# Binder substitutions against a K Homology domain-containing protein

The target is a K Homology domain-containing protein from unclassified Candidatus Altiarchaeales.

Target sequence: MNYLKIPGERIAVLIGENGKTKRDIEEKTHTILVIEESVVTIDSEPENSFMELTAKDIVLAVGRGFNPVIAMNLLNENNILEIIQLNNFFHTKKSAARIKGRIIGREGRTKKFIQQITGCYISVYGKTVAIIGRYDDVHLAREAIDMLLSGSKHSSVYKFLERKRHEQMEDRRRAMAW

Starting minibinder, 68 residues: SEALEEAMEKNEDQFDQAMAEAEKELEEAGNVTPDSLFAAFRKVYAPHKPKEDELDREKAEQEALEGQ

In silico complex, binder last:
């Protein structure tokens, strides 16, 4: 048995129209979601107890602003969820809005670029940035976001991403030569 | 300071607009990949300070001055 609390306004998204989203999660994870106000309890038969953690990550991802379809990518064991808490970077309401704006970028282009380069999904919601993707890709996306949180220019972040992609290609080539 | 912060925002706006235009061209051509996005980034960010206005670009395109 696992449980977590998510923002109340995300509960309706988790349940979905006519409960469809909730049932889809339950069916695909072999779990039961019991929802009371903002608290989600995740339970299963003993043989499926390992899927409770996957279901918990899916629910958490929905709570951090992901569309449930995107959150379902966590059913793939190669994908992980990482959450960056933004509280430590906010000194004022003005700086909080500015910092989140830098991560998203105008018309969402910065977030879109990072997603396209890394293959990750990124959600900026409330006081968190959540990332879904393969472990190495999530790490790369996390580093890009950390640079933005530290005040780096967007062009510097893009140059960093280009360098890291080159290094990954070099490492892959060396591994293949073995 | 406010003056420094304003100048930094203007530079980022210019970069952002140039990237938006380059990305739009890739989308219209159906050619959005990591490699094409980085190629677009390099064109926008060229080391010789490509943020200069179109007049400077037009002068640079007078390739007779930059010919071999």
């Amino acid at each position: 048995m696992n449980y977590l609390k998510i923002p109340g306004e995300r509960i309706a998204v988790l349940i979905g129209e006519n409960g469809k989203t909730k049932r889809d999660i339950e069916e695909k994870t072999h779990t039961i979601l019991v929802i009371e106000e903002s608290v989600v309890t995740i339970d299963s038969e003993p043989e499926n107890s390992f899927m409770e953690l996957t279901a918990k990550d899916i629910v958490l991802a929905v709570g951090r602003g992901f569309n449930p379809v995107i959150a379902m990518n966590l059913l793939n064991e190669n994908n992980i969820l990482e959450i960056i808490q933004l509280n430590n970077f906010f000194h004022t309401k003005k700086s909080a809005a500015r910092i989140k704006g830098r991560i998203i970028g105008r018309e969402g282009r910065t977030k879109k670029f990072i997603q396209q380069i890394t293959g990750c999904y990124i959600s900026v919601y409330g006081k968190t940035v959540a990332i879904i993707g393969r472990y190495d890709d999530v790490h790369l996306a996390r580093e890009a976001i950390d640079m933005l949180l530290s005040g780096s220019k967007h062009s510097s972040v893009y140059k960093f991403l280009e360098r890291k992609r080159h290094e990954q290609m070099e490492d892959r080539r060396r591994a293949m030569a073995w | 300071s406010e003056a420094l912060e304003e100048a930094m925002e203007k530079n980022e706006d210019q970069f952002d607009q140039a990237m938006a235009e380059a990305e739009k061209e890739l989308e219209e051509a159906g050619n959005v990949t990591p490699d094409s996005l980085f190629a677009a980034f390099r064109k926008v960010y060229a080391p010789h300070k490509p943020k200069e206005d179109e007049l400077d670009r037009e002068k640079a395109e007078q390739e007779a001055l930059e010919g071999q």

Every structure and binding effect described here is computed rather than measured.

## Helix 2 and the target's aromatic residues

Q: Does changing the binder's phenylalanine 41 to alanine favour binding or disfavour it?

A: It disfavours predicted binding, so the starting design stays. Phe41, in helix 2, lies against the target's Ser155, Tyr158 and Lys159. With alanine, the binder cannot be placed reliably on the target. A methyl group probably leaves bare much of the surface that the ring covers.

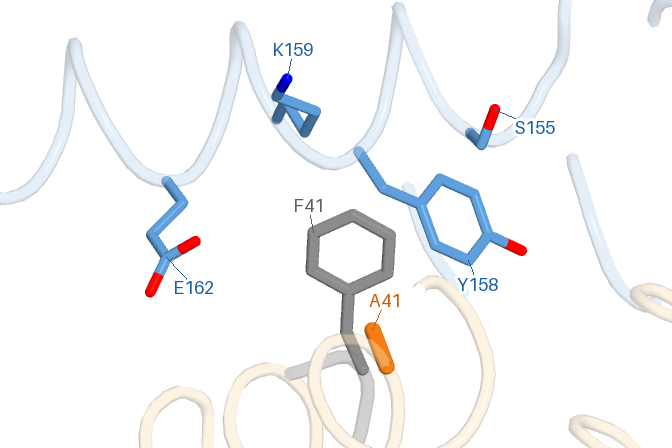
Phenylalanine 41 to alanine, with the old side chain in gray, the new one in orange, and target Ser155, Tyr158, Lys159 and Glu162 in blue. Each close-up shows one of several predicted models, with close polar atoms joined by dashes; a bond that most other predictions lack is treated as absent in the text.

Q: Does changing the binder's leucine 37 to threonine compromise binding relative to the best design so far?

A: Yes, predicted binding suffers, and leucine stays. From helix 2, Leu37 rests on the target's Phe113, Gln116 and Ile117, a largely nonpolar patch. The variant has no dependable bound model. Threonine is shorter, more polar and branched next to the backbone, any of which could spoil the fit.

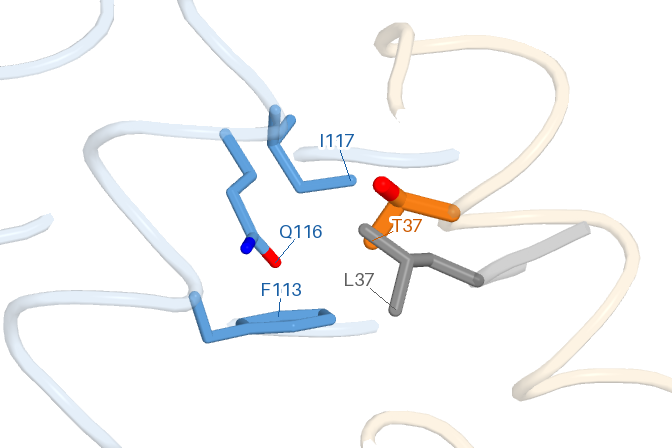
Leucine 37 to threonine, beside target Phe113, Gln116 and Ile117.

Q: Should the variant taking the binder's phenylalanine 41 to glutamate be considered a downgrade?

A: Yes, a predicted downgrade, and it is set aside. Glutamate could in principle pair with the target's Lys159, but no trustworthy arrangement emerges. As with alanine, the likely cost is losing a broad ring against target Tyr158 and its neighbours.

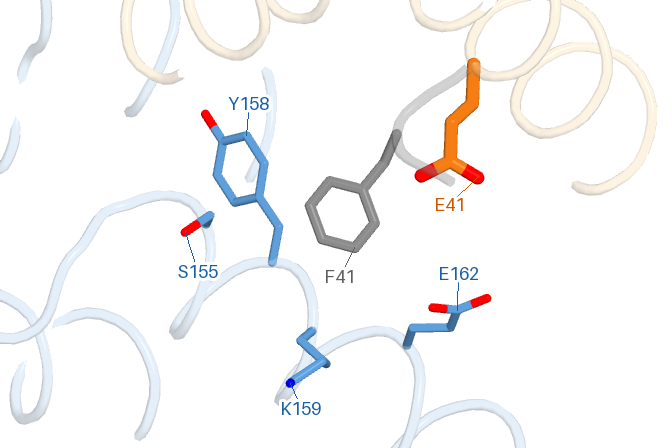
Phenylalanine 41 to glutamate, overlaid on the earlier design's pose, with target Ser155, Tyr158, Lys159 and Glu162.

## Along helix 1

Q: Does changing the binder's methionine 19 to asparagine leave the target bound more firmly?

A: No, far less firmly in the prediction, so methionine stays. Met19 reaches from helix 1 to the target's Phe113, whereas the variant's placement is uncertain. A flexible, nonpolar methionine can mould itself to an aromatic ring, which a short, polar amide probably does poorly.

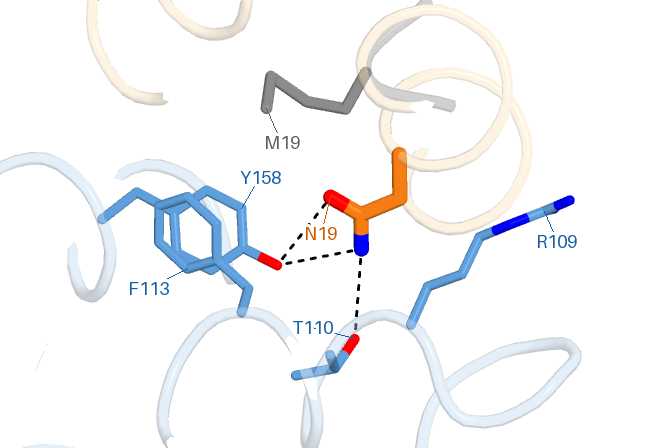
Methionine 19 to asparagine, near target Arg109, Thr110, Phe113 and Tyr158.

Q: Is binding favoured or disfavoured by changing the binder's glutamate 5 to glycine?

A: Neither, it seems: the prediction is about the same, and the substitution is not kept. Neither residue makes a lasting contact with the target. Glycine tends to loosen helices, but that may matter little so near the start of helix 1.

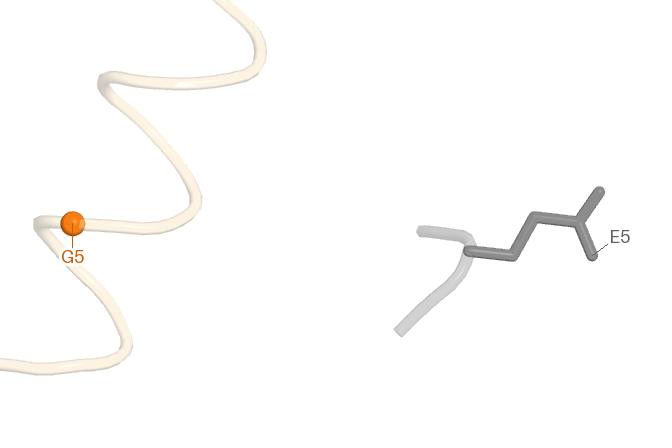
Glutamate 5 to glycine, with the old binder overlaid on the new pose and no target residue close enough to draw.

## The start of helix 2

Q: Does changing the binder's phenylalanine 38 to arginine compromise binding?

A: Yes, it severely compromises predicted binding and is dropped. Phe38 sits among the target's Phe113, Ile117, Leu161, Glu162 and Arg165. The arginine variant finds no convincing position. Placing a positive charge among nonpolar side chains, close to target Arg165, is plausibly too costly.

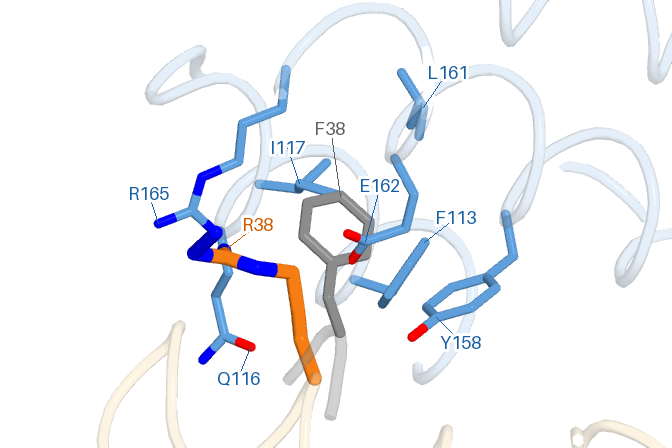
Phenylalanine 38 to arginine, among target Phe113, Ile117, Leu161, Glu162 and Arg165.

Q: Is changing the binder's phenylalanine 38 to leucine a downgrade from the best design so far?

A: No, it is a large predicted upgrade, and this variant becomes the best design so far. Leu38 keeps contact with the target's Ile117, Glu162 and Arg165 while giving up Phe113 and Leu161. Elsewhere, binder Met19 gains contact with target Tyr158, and binder Glu12 loses its hydrogen bond to target His154. A smaller side chain that remains nonpolar may let the helices settle more comfortably.

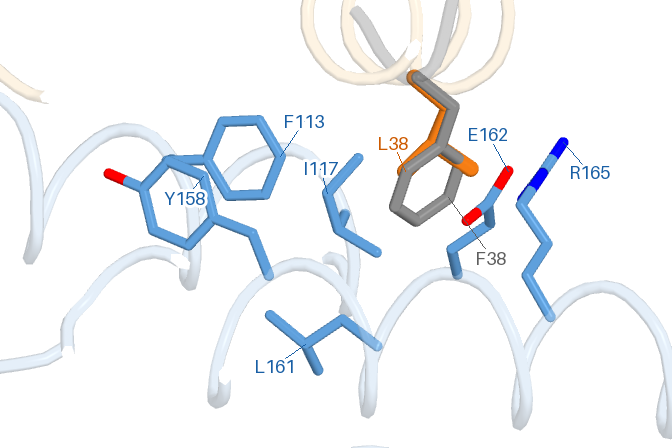
Phenylalanine 38 to leucine, among target Phe113, Ile117, Tyr158, Leu161, Glu162 and Arg165.

Q: With Leu38 carried forward, does changing the binder's leucine 37 to isoleucine hold the target more firmly?

A: No, the predicted hold is far weaker, and Leu37 stays. Leucine's fit against the target's Phe113, Gln116 and Ile117 gives way to an unresolved binding arrangement. Isoleucine matches leucine in size and is also nonpolar, but like threonine it branches next to the backbone. This suggests that shape matters here.

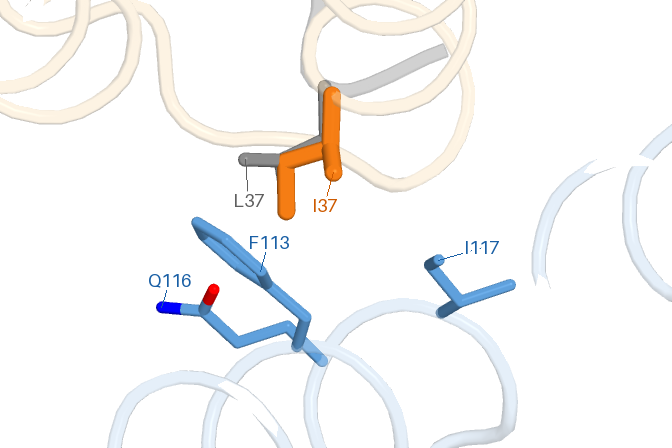
Leucine 37 to isoleucine, beside target Phe113, Gln116 and Ile117.

Q: Does changing the binder's proline 34 to tyrosine favour binding or disfavour it?

A: It strongly disfavours computed binding, so proline stays. Pro34 leans on the target's Arg165, and with tyrosine the complex cannot be modelled with confidence. Proline is compact and often suits a helix's first turn, so tyrosine may disturb either the backbone or the local fit.

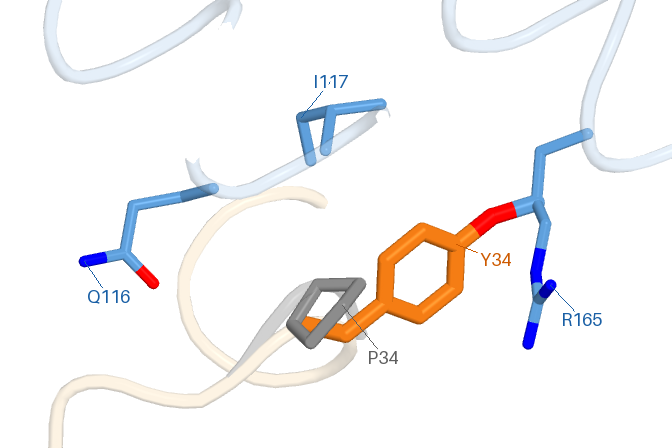
Proline 34 to tyrosine, near target Gln116, Ile117 and Arg165.

## Helix 1 and the target's basic residues

Q: Does changing the binder's glutamine 17 to glutamate compromise binding relative to the best design so far?

A: No, predicted binding roughly matches it, and Gln17 stays. Glutamine has no persistent target partner in this design, while glutamate forms a salt bridge with Arg106 in a target loop. The new attraction may do little more than repay the cost of displacing water from the charges.

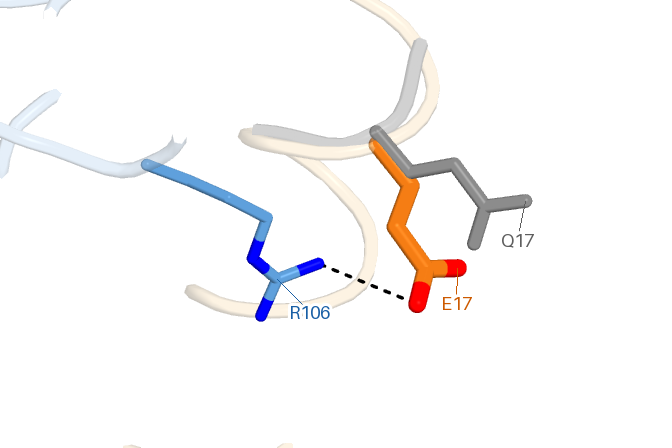
Glutamine 17 to glutamate, beside target Arg106.

Q: Should changing the binder's glutamate 23 to methionine count as a downgrade?

A: No, it is essentially a lateral move in the prediction, and is not adopted. Glu23 lies against the target's Arg109 and forms a salt bridge with it. Met23 loses the bridge but touches target Arg109, Lys112 and Phe113, while binder Leu37 loses contact with target Ile117. The gains and losses appear to cancel.

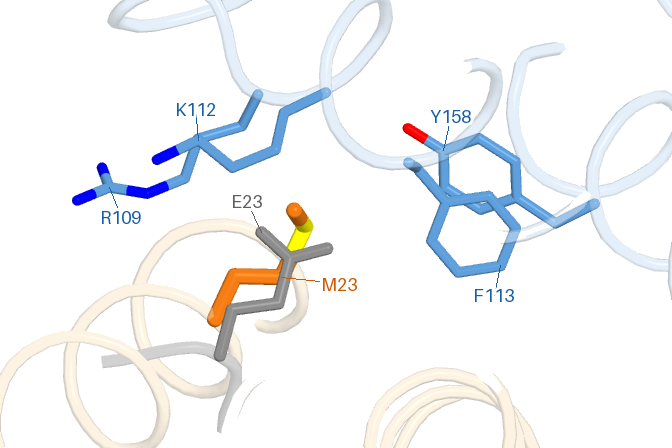
Glutamate 23 to methionine, near target Arg109, Lys112, Phe113 and Tyr158.

Q: Is the target bound more firmly after changing the binder's alanine 20 to glutamine?

A: No, it is predicted to be bound much less firmly, so alanine stays. Ala20 tucks against the target's Arg109, and the variant yields no reliable complex. Alanine probably permits a close approach that a longer side chain obstructs.

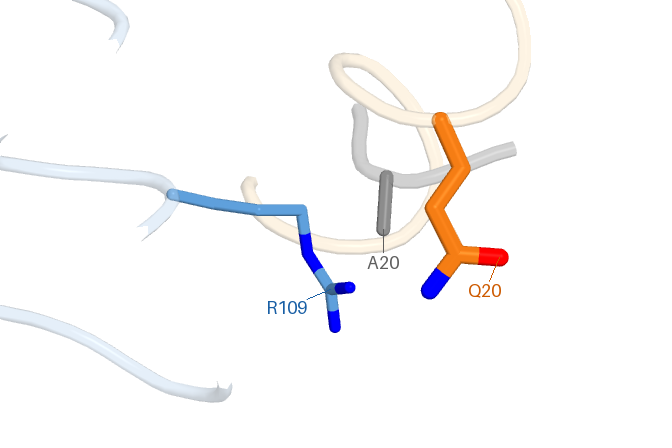
Alanine 20 to glutamine, beside target Arg109.

## Around the target's Arg165

Q: Does changing the binder's proline 34 to tryptophan work for binding or against it?

A: Heavily against it, as modelled, and the variant is dropped. Proline's contact with the target's Arg165 is replaced by no clearly defined interface. The result echoes tyrosine, although these large rings cannot distinguish the cost of added bulk from that of losing proline.

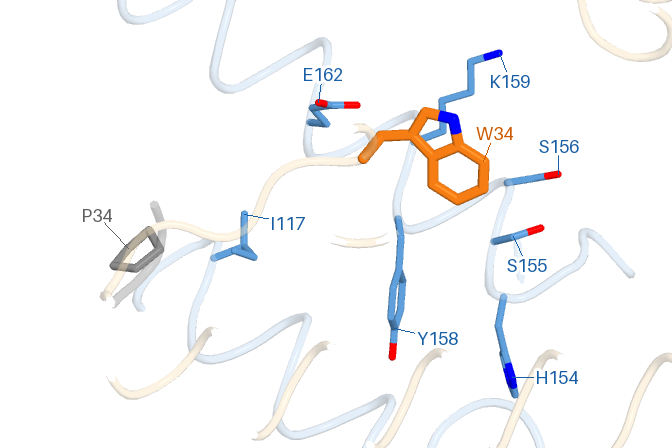
Proline 34 to tryptophan, overlaid on the earlier design's pose, with target residues including Ile117, Tyr158 and Glu162.

Q: Is binding compromised by changing the binder's aspartate 35 to glutamate?

A: No, the prediction about matches the best design so far, which keeps Asp35. Either acid forms a salt bridge from helix 2 to the target's Arg165. The flexible side chains can presumably accommodate the difference in length.

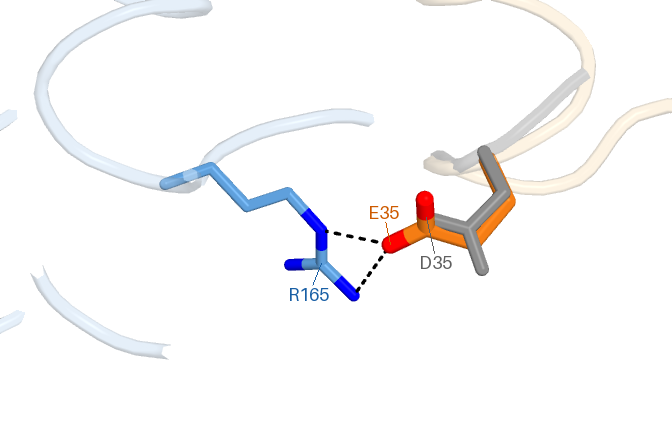
Aspartate 35 to glutamate, beside target Arg165.

Q: Is the variant taking the binder's leucine 38 to lysine a downgrade?

A: Yes, a steep predicted downgrade, so Leu38 remains. Leucine nestles against the target's Ile117, Glu162 and Arg165, while lysine leaves the binder's position in doubt. Together with the arginine variant, this suggests that the site needs nonpolar contact and tolerates positive charge poorly, despite the nearby target Glu162.

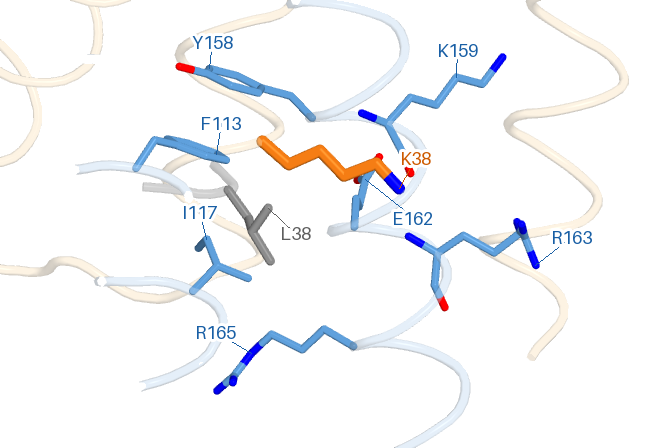
Leucine 38 to lysine, overlaid on the earlier design's pose, with target residues including Phe113, Ile117, Glu162 and Arg165.

Q: Does changing the binder's proline 34 to glutamate give a firmer hold on the target?

A: No, the expected hold is far looser, and proline stays again. An acid might seem a natural partner for the target's Arg165, which Pro34 touches, but no credible bound structure results. With both aromatic and acidic replacements faring badly, proline's own shape or backbone restraint is probably what counts.

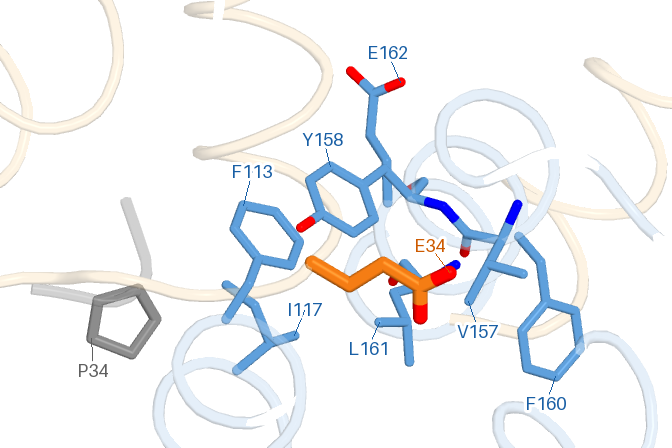
Proline 34 to glutamate, overlaid on the earlier design's pose, with target residues including Phe113, Ile117, Leu161 and Glu162.

## The middle of each binder helix

Q: Does changing the binder's phenylalanine 15 to tryptophan favour binding or disfavour it?

A: It greatly disfavours predicted binding and is not kept. Phe15, in helix 1, fits against the target's His154, Ser155 and Tyr158. The variant cannot be positioned with any certainty. Tryptophan is aromatic too, but its fused rings may be too large for this space.

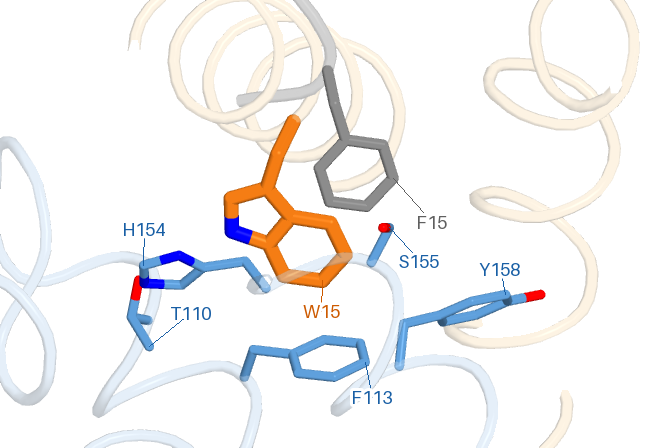
Phenylalanine 15 to tryptophan, near target Thr110, Phe113, His154, Ser155 and Tyr158.

Q: Does changing the binder's proline 47 to glutamate compromise binding relative to the best design so far?

A: No, it is a large predicted improvement, and it is kept. Neither residue at this helix 2 position stays in contact with the target. Elsewhere, binder Gln17 gains a hydrogen bond to target Arg106, but the contacts alone do not explain so large a gain. Proline within a helix interrupts backbone hydrogen bonding, so replacing it may steady helix 2. The added negative charge may also suit this basic target surface.

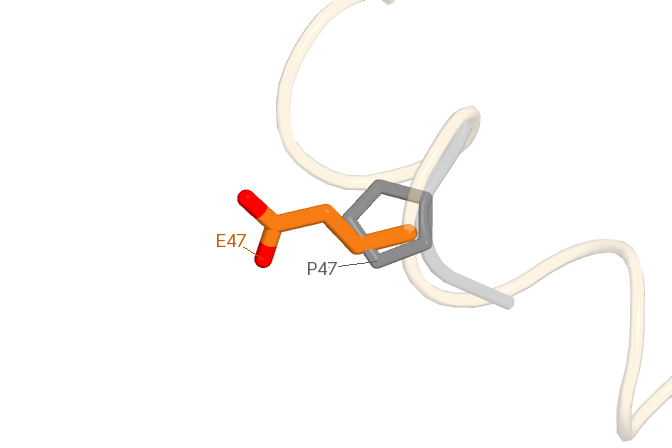
Proline 47 to glutamate, with no target residue close enough to draw.

## The whole interface

The best design overall combines phenylalanine 38 to leucine with proline 47 to glutamate. It is predicted to bind far better than the starting design, with a confidently modelled interface.

Final sequence: SEALEEAMEKNEDQFDQAMAEAEKELEEAGNVTPDSLLAAFRKVYAEHKPKEDELDREKAEQEALEGQ

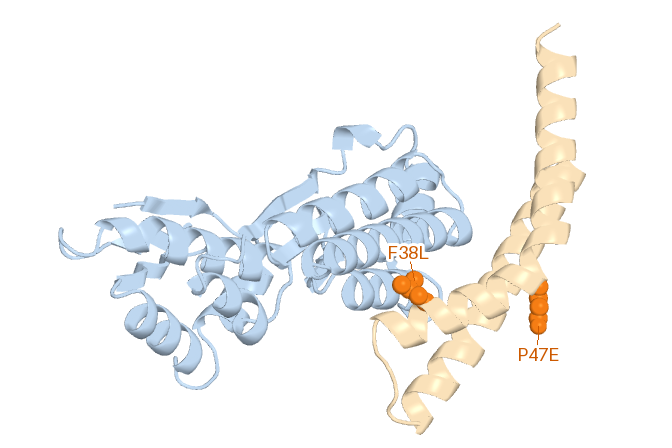
The final complex, with the target in pale blue, the binder in pale orange, and the substituted Leu38 and Glu47 side chains as orange spheres.

The predictions favour a closely fitted nonpolar core. On binder helix 1, Phe15 meets target His154, Ser155 and Tyr158, while the flexible Met19 meets target Phe113 and Tyr158. On binder helix 2, leucines at 37 and 38 cover the area around target Ile117, and the ring of Phe41 lies on target Tyr158, Lys159 and Glu162. The binder also fares better with alanine at 20 and proline at 34 than with the replacements tried.

Around that core, the modelled binder offers acids to the target's basic residues: Glu9 to Arg98, Glu12 to Arg102, Glu23 to Arg109, Glu27 to Arg109 and Lys112, Asp35 to Arg165, and Asp56 to Lys153. Where tested, this rim is more forgiving, accepting glutamate at binder positions 17 and 35 or methionine at 23 with little predicted change.

Within the binder, the predictions argue against extra bulk at 15 or 20, a short polar residue at 19, branching next to the backbone at 37, positive charge at 38, and trading the ring at 41 for a small or acidic side chain. They favour keeping proline at 34, early in helix 2, and replacing it with glutamate at 47, further along the same helix.